User: I have a 70-residue minibinder aimed at the bacterial killer suppression protein HigA. How does it sit on the target?

Target: MKITIPDKKLKKLCEEPSVAQKKLGAKAAEKLKSRLADLSAAQAVTELVAGRPHPVQPNKLGKSFYQKFYNFEHLFALDLNGGLRLVFQADVEPLPLKADESLDWSKVNQICIVFVGDYHD

Starting design: GLEEEELYRAKLTAINKNLRLLRKKLRKLGGSNSKQARYLRRNFRKNKAWRAEVQGQLPEAERRRRAAAA

Computed backbone of the complex, before any changes:
Amino acid sequence: MKITIPDKKLKKLCEEPSVAQKKLGAKAAEKLKSRLADLSAAQAVTELVAGRPHPVQPNKLGKSFYQKFYNFEHLFALDLNGGLRLVFQADVEPLPLKADESLDWSKVNQICIVFVGDYHD
Amino acid sequence: GLEEEELYRAKLTAINKNLRLLRKKLRKLGGSNSKQARYLRRNFRKNKAWRAEVQGQLPEAERRRRAAAA
């Protein structure tokens, strides 16, 4: 699927293995590379399997997240190593909604990466 | 303590920015009763409730900080 990474530091972290290894450690950097490959290959978010794919509840986020990001709608996470996560949002307009008015992740084929780290921190 | 107070202030700042974003999006929909508008209104109500919770916690954190400083 299509991936955008608006934050320049985050983009370097995602695209440059040496930056990821330095910031996250070797295991988390390897997982990040694997998750990005899975995202690139998938046609929709619901095809993701690795990393315990799950929606994020904003009220469980820590200081590090709140200091950098404030758009809390439709956040989705993949596990990396330990407590570290890759967090993204649906980047589809209009948002594909189900009959119950929840977001239909099966129709999300474009995403925006917004955070990598321990979001409880 | 001071770190706890800083967390709640960071949360309030972020929640207020998000509420402004959601309000802007809702104004563009012009009072529509579409699924999109209802989704955004639901998220707006959730963020308002969360802000109220954090606002209630901030005076408590300030009082604890001041008591510890005395």

Advisor: Every structure and outcome here is a prediction about the interface, untested by experiment.

The binder uses two helices. Helix 1 runs along the target from G62 to E73, past the aromatic residues Y66, Y70 and F72, with salt bridges from binder E6 to target K63 and binder K25 to target E73. On helix 2, W50 rests against target P58, N59, Y66 and F72, while K35, Q36, R38, Y39 and R42 meet the target loop carrying L95, L97 and E101. Each trial changes the parent, meaning the best design so far.

User: What does N18S/K35R do?

Advisor: Binder N18 lies against target Y70 and F72, and binder K35 against E101. The pair scores far above the starting design and becomes the parent. S18 keeps only F72, while R35 touches L97, K98 and E101 and hydrogen-bonds to the backbone of L97 and K98. Arginine's hold on the loop may explain the gain, though the smaller serine could also contribute.

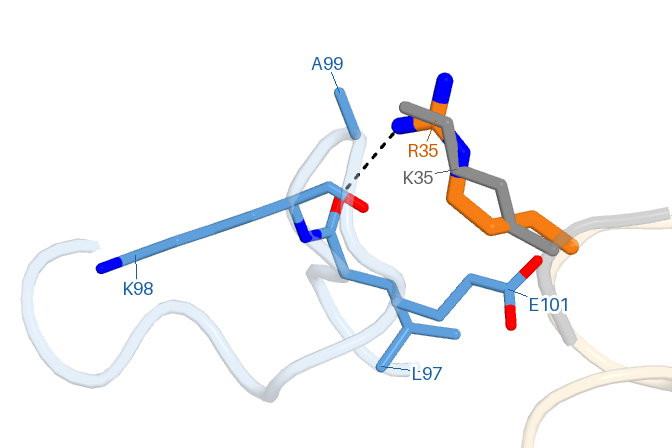
K35R beside target L97, K98, A99 and E101, with the old side chain gray, the new one orange and target residues blue. Dashes in these pictures mark polar contacts in a single prediction; the description keeps to bonds found in a majority of the models.

User: And K11S/A14Y/K17V?

Advisor: On helix 1, K11 touches target Y66, A14 touches Y66 and F72, and K17 touches Y70. This trial scores far below the parent, and the binder cannot be placed reliably. A tyrosine may be too large for the space A14 occupies, but its effect cannot be separated from the other replacements.

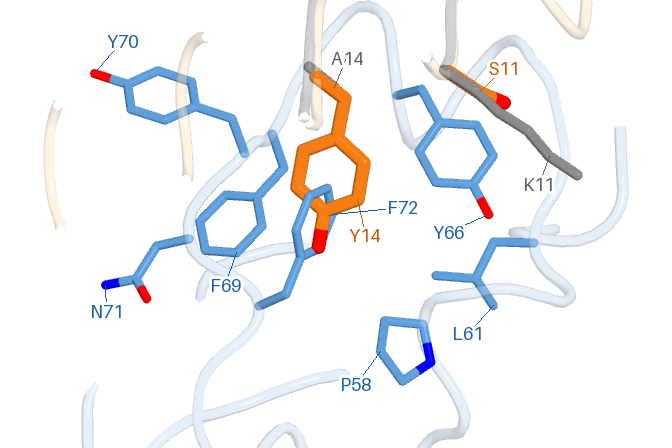
A14Y and K11S laid onto the parent's pose, with target P58, L61, Y66, F69, Y70, N71 and F72.

User: What about Y39N/W50V?

Advisor: In the parent, Y39 lies against target H74, L95 and L97, and W50 against P58, N59, Y66 and F72. The variant scores far below it, with no dependable pose. Both helix 2 rings give way to much smaller side chains, which probably cannot cover these largely nonpolar patches.

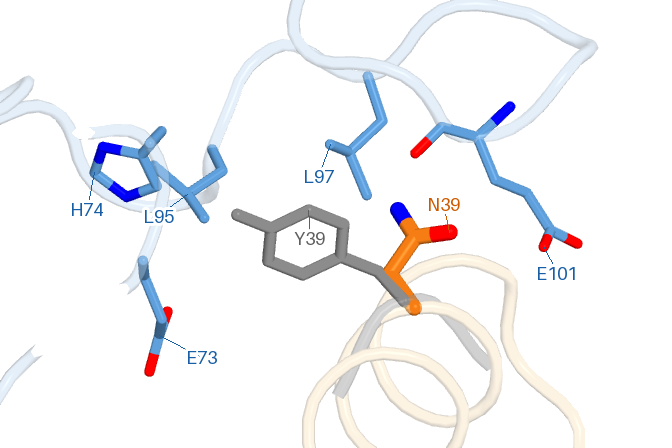
Y39N laid onto the parent's pose, with target E73, H74, L95, L97 and E101.

User: How does K17L/R42Y/W50I fare?

Advisor: Binder K17 touches target Y70, R42 forms a salt bridge with E101, and W50 covers the patch around Y66 and F72. Replacing them gives a design that scores far below the parent and has no clear placement. Tyrosine cannot supply arginine's charge, and isoleucine lacks tryptophan's broad face, so either could be responsible, as could the change at 17.

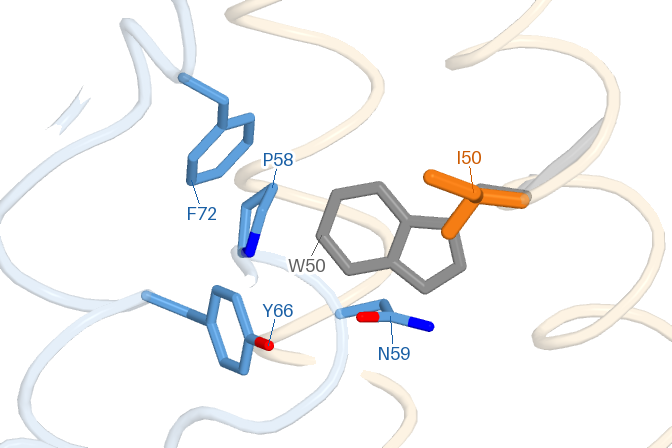
W50I laid onto the parent's pose, with target P58, N59, Y66 and F72.

User: What happens with K11H alone?

Advisor: Binder K11 rests on target Y66. This single replacement scores far below the parent, and the pose becomes too uncertain to read contacts from. Perhaps a stiff ring fits poorly beside Y66, where a flexible lysine can bend away.

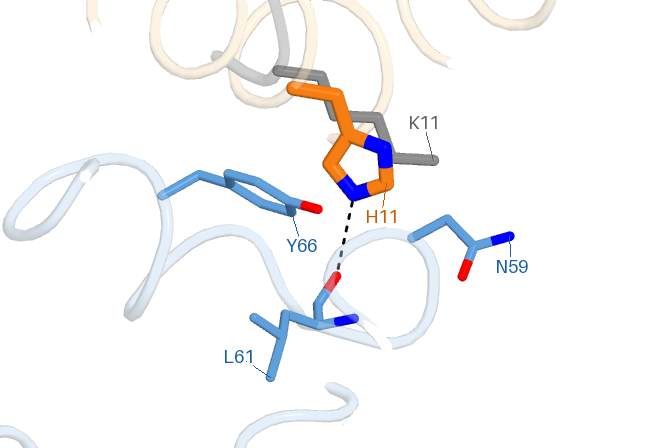
K11H with target N59, L61 and Y66.

User: And L21V/R38E?

Advisor: L21 on helix 1 touches target N71, and R38 on helix 2 makes a salt bridge with E101. The result scores far below the parent. V21 touches Y70 instead, E38 stays against E101 without the bridge, and binder Y39 loses target H74. Repulsion between the glutamates is a likely cause, although the shorter valine may share the blame.

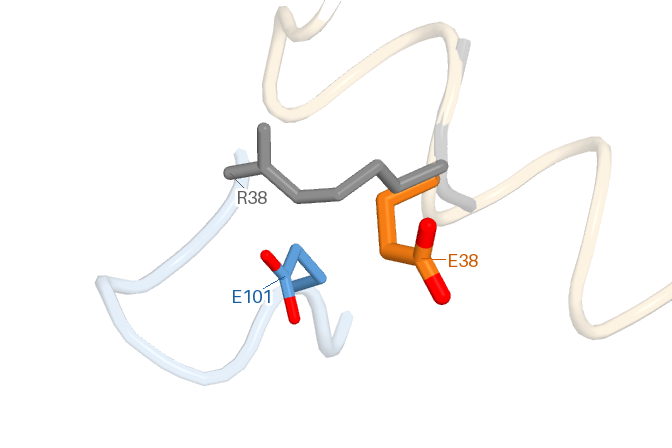
R38E with target E101.

User: What does N43Q do?

Advisor: N43, on helix 2, only grazes target E73. The variant scores above the parent and takes its place. Q43 has no consistent contact with the target, so the contacts do not explain the gain. Glutamine generally suits a helix better than asparagine, which might help.

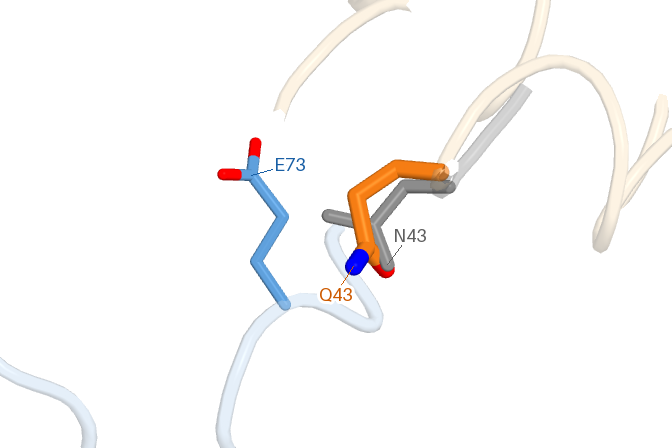
N43Q with target E73.

User: How about A52E/E62K?

Advisor: Neither of these helix 2 residues is in regular contact with the target. The trial scores about level with the parent, which is kept. The new side chains also find no lasting partner on HigA, probably why their charges matter little.

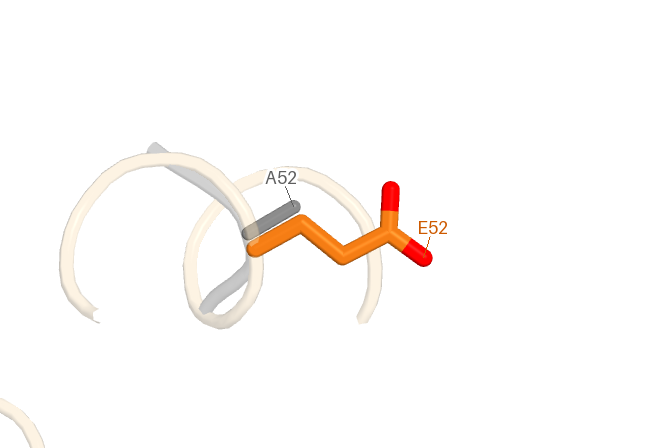
A52E, with no target residue near enough to draw.

User: What comes of L22H/R38Y?

Advisor: Binder L22 leans on target E73, and R38 pairs with E101. This variant scores far below the parent and yields no trustworthy pose. Losing the positive charge at 38 is again a plausible cause, though again another replacement accompanies it.

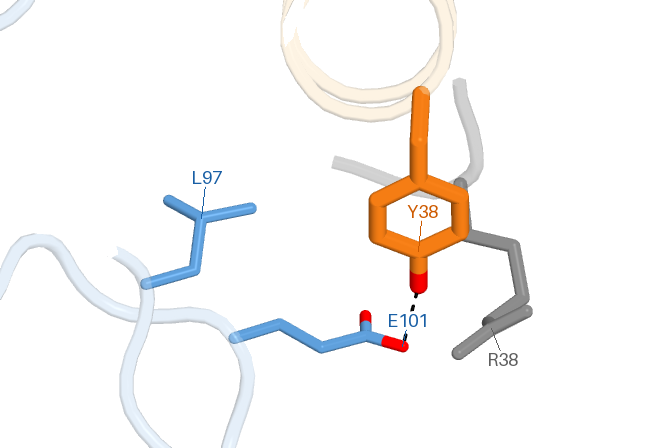
R38Y with target L97 and E101.

User: And L21T/R42K/W50Q?

Advisor: Binder L21 touches target N71, R42 bridges to E101, and W50 spans P58, N59, Y66 and F72. Together the replacements score far below the parent. T21 and K42 fall out of regular contact, and Q50 offers only a hydrogen bond to Y66. Binder A14 gains target Y70, but L7 loses Y66 and L22 loses E73. The lost packing and salt bridge probably both matter; lysine keeps the charge here without keeping the bridge.

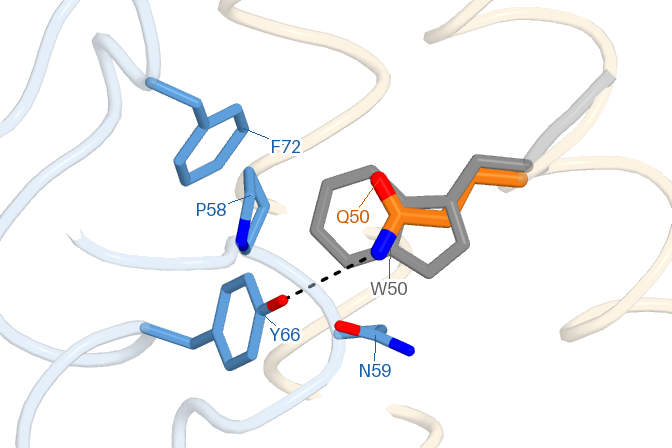
W50Q with target P58, N59, Y66 and F72.

User: What about N47D?

Advisor: N47 on helix 2 just brushes target F72. The variant scores about the same as the parent and is not carried forward. D47 makes no persistent contact, suggesting that this position contributes little.

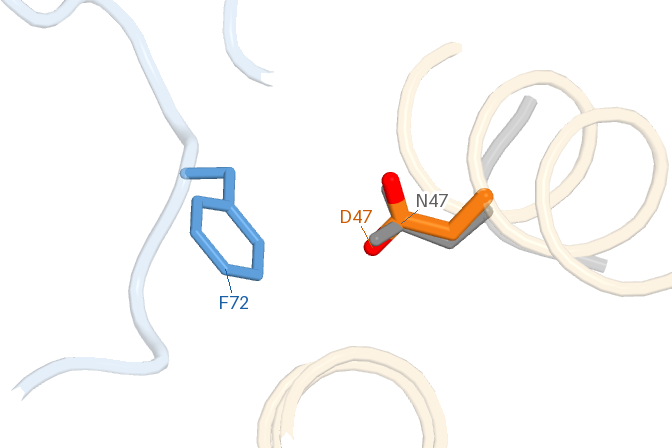
N47D with target F72.

User: And R27K?

Advisor: R27 on helix 1 has no settled partner on the target. Lysine scores roughly even with it, so the parent stays. K27 has no partner either, and it preserves the charge, so little is likely to change.

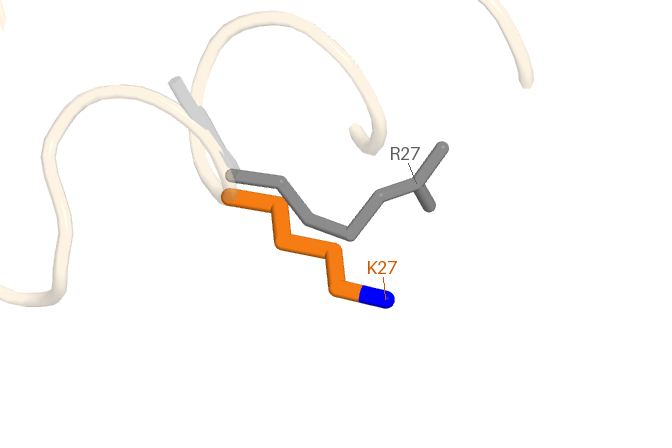
R27K, with no target residue close enough to show.

User: How does Q55R fare?

Advisor: Q55 on helix 2 does not consistently reach the target. The trial scores on a par with the parent, which is retained. R55 also stays out of the interface, presumably leaving its charge with little to do.

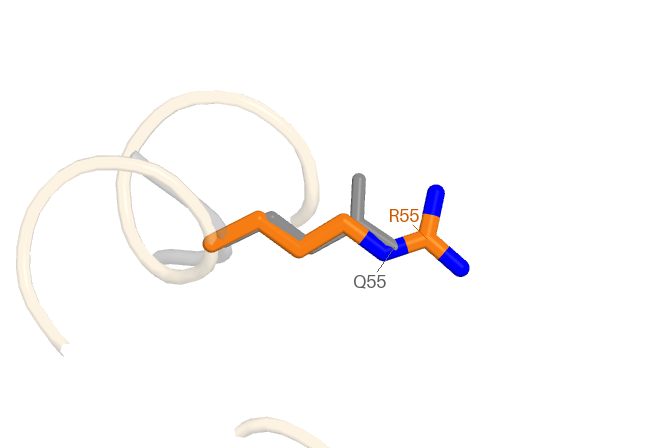
Q55R, with no target residue within drawing range.

User: What does L7T/K11A/R35L do?

Advisor: Binder L7 touches target G62, K63 and Y66. K11 rests on Y66 and hydrogen-bonds to the N59 backbone, while R35 lies against L97 and K98 and bonds to their backbone. The combination scores above the parent and becomes the new one.

T7 keeps G62 and Y66, A11 keeps Y66, L35 touches L97 and E101, and binder A10 gains target K63. Smaller side chains may let helix 1 settle closer, and leucine may suit the nonpolar L97. No single replacement can be credited, but the design improves despite giving up those hydrogen bonds.

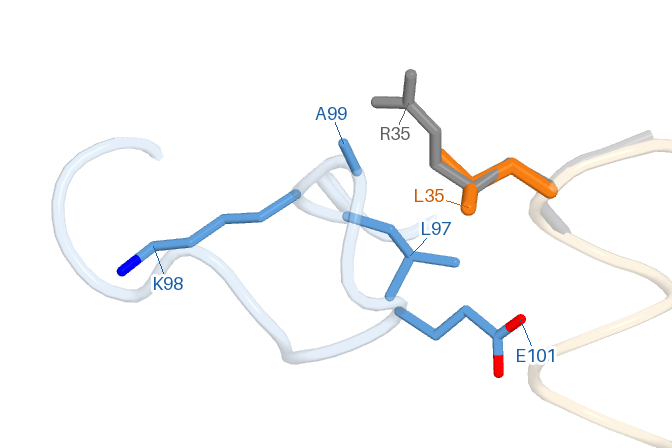
R35L with target L97, K98, A99 and E101.

User: What about A11M?

Advisor: Binder A11 sits against target Y66. With methionine, the design scores below the parent. M11 still touches Y66, and binder S18 gains a hydrogen bond to the target's Y70 backbone, but T7 loses G62 and Y66 and A10 loses K63. The longer side chain seems to lift the start of helix 1 away.

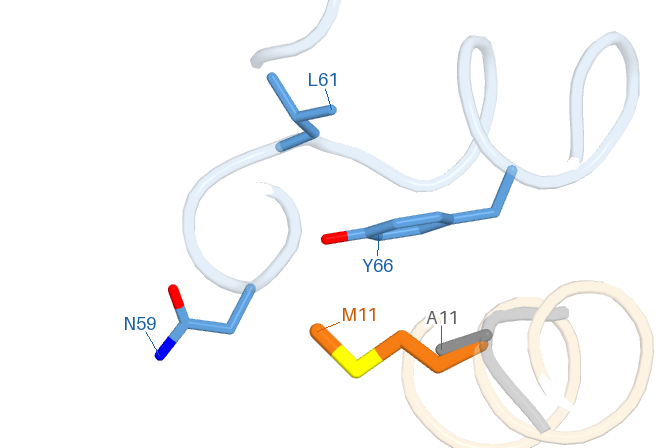
A11M with target N59, L61 and Y66.

User: And A11K/L35K/R42K?

Advisor: Binder A11 touches target Y66, L35 touches L97 and E101, and R42 bridges to E101. This set scores far below the parent. K11 keeps Y66, and K35 touches E101 and hydrogen-bonds to the L97 backbone, but K42 loses the bridge. Binder T7 and A10 shed the same contacts as with methionine at 11. Bulk there and the missing bridge are plausible causes, though neither is isolated.

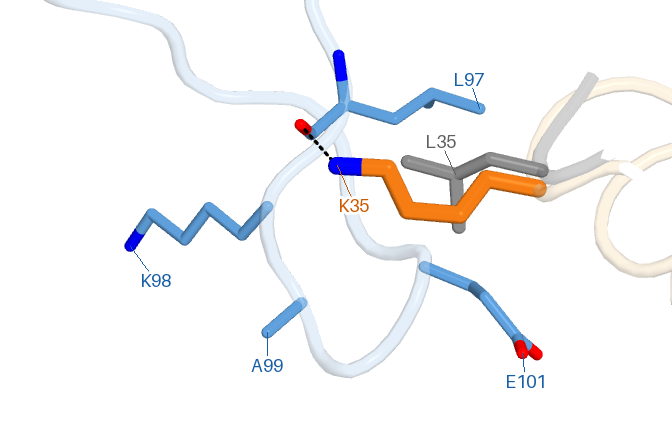
L35K with target L97, K98, A99 and E101.

User: Which design is best overall?

Advisor: It is the one carrying L7T/K11A/N18S/K35L/N43Q, which scores far above the starting design and has a confidently predicted interface.

Final design: GLEEEETYRAALTAINKSLRLLRKKLRKLGGSNSLQARYLRRQFRKNKAWRAEVQGQLPEAERRRRAAAA

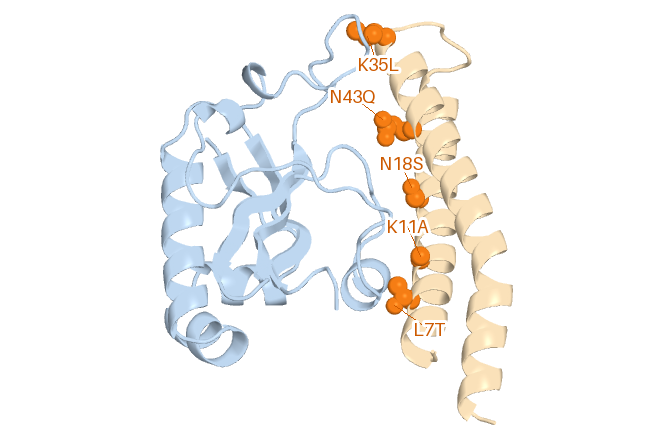
The whole final complex, with the target pale blue, the binder pale orange and side chains that differ from the start as orange spheres.

User: So what does this target want from a binder?

Advisor: The predictions favor compact side chains where helix 1 crosses target Y66 and F72: alanine at binder positions 10, 11 and 14, with T7 and S18 alongside. The evidence is clearest at 11, where methionine alone scores below alanine and histidine alone far below lysine. Binder K17, L21 and L22 cover target Y70, N71 and E73, flanked by salt bridges from binder E6 and K25, which no trial tests.

On helix 2, they favor large aromatics: W50 against target P58, N59, Y66 and F72, and Y39 against L95 and L97, with a hydrogen bond to E73. Binder L35 and Q36 hold the loop around target L97, and arginines at 38 and 42 pair with target E101.

The predictions disfavor bulk at binder positions 11 and 14, smaller side chains at 21, 39 and 50, and the loss of either arginine, even to lysine at 42, although most of that evidence comes from combined replacements. Positions 27, 47, 52, 55 and 62 tolerate the changes tried, with little predicted effect on binding.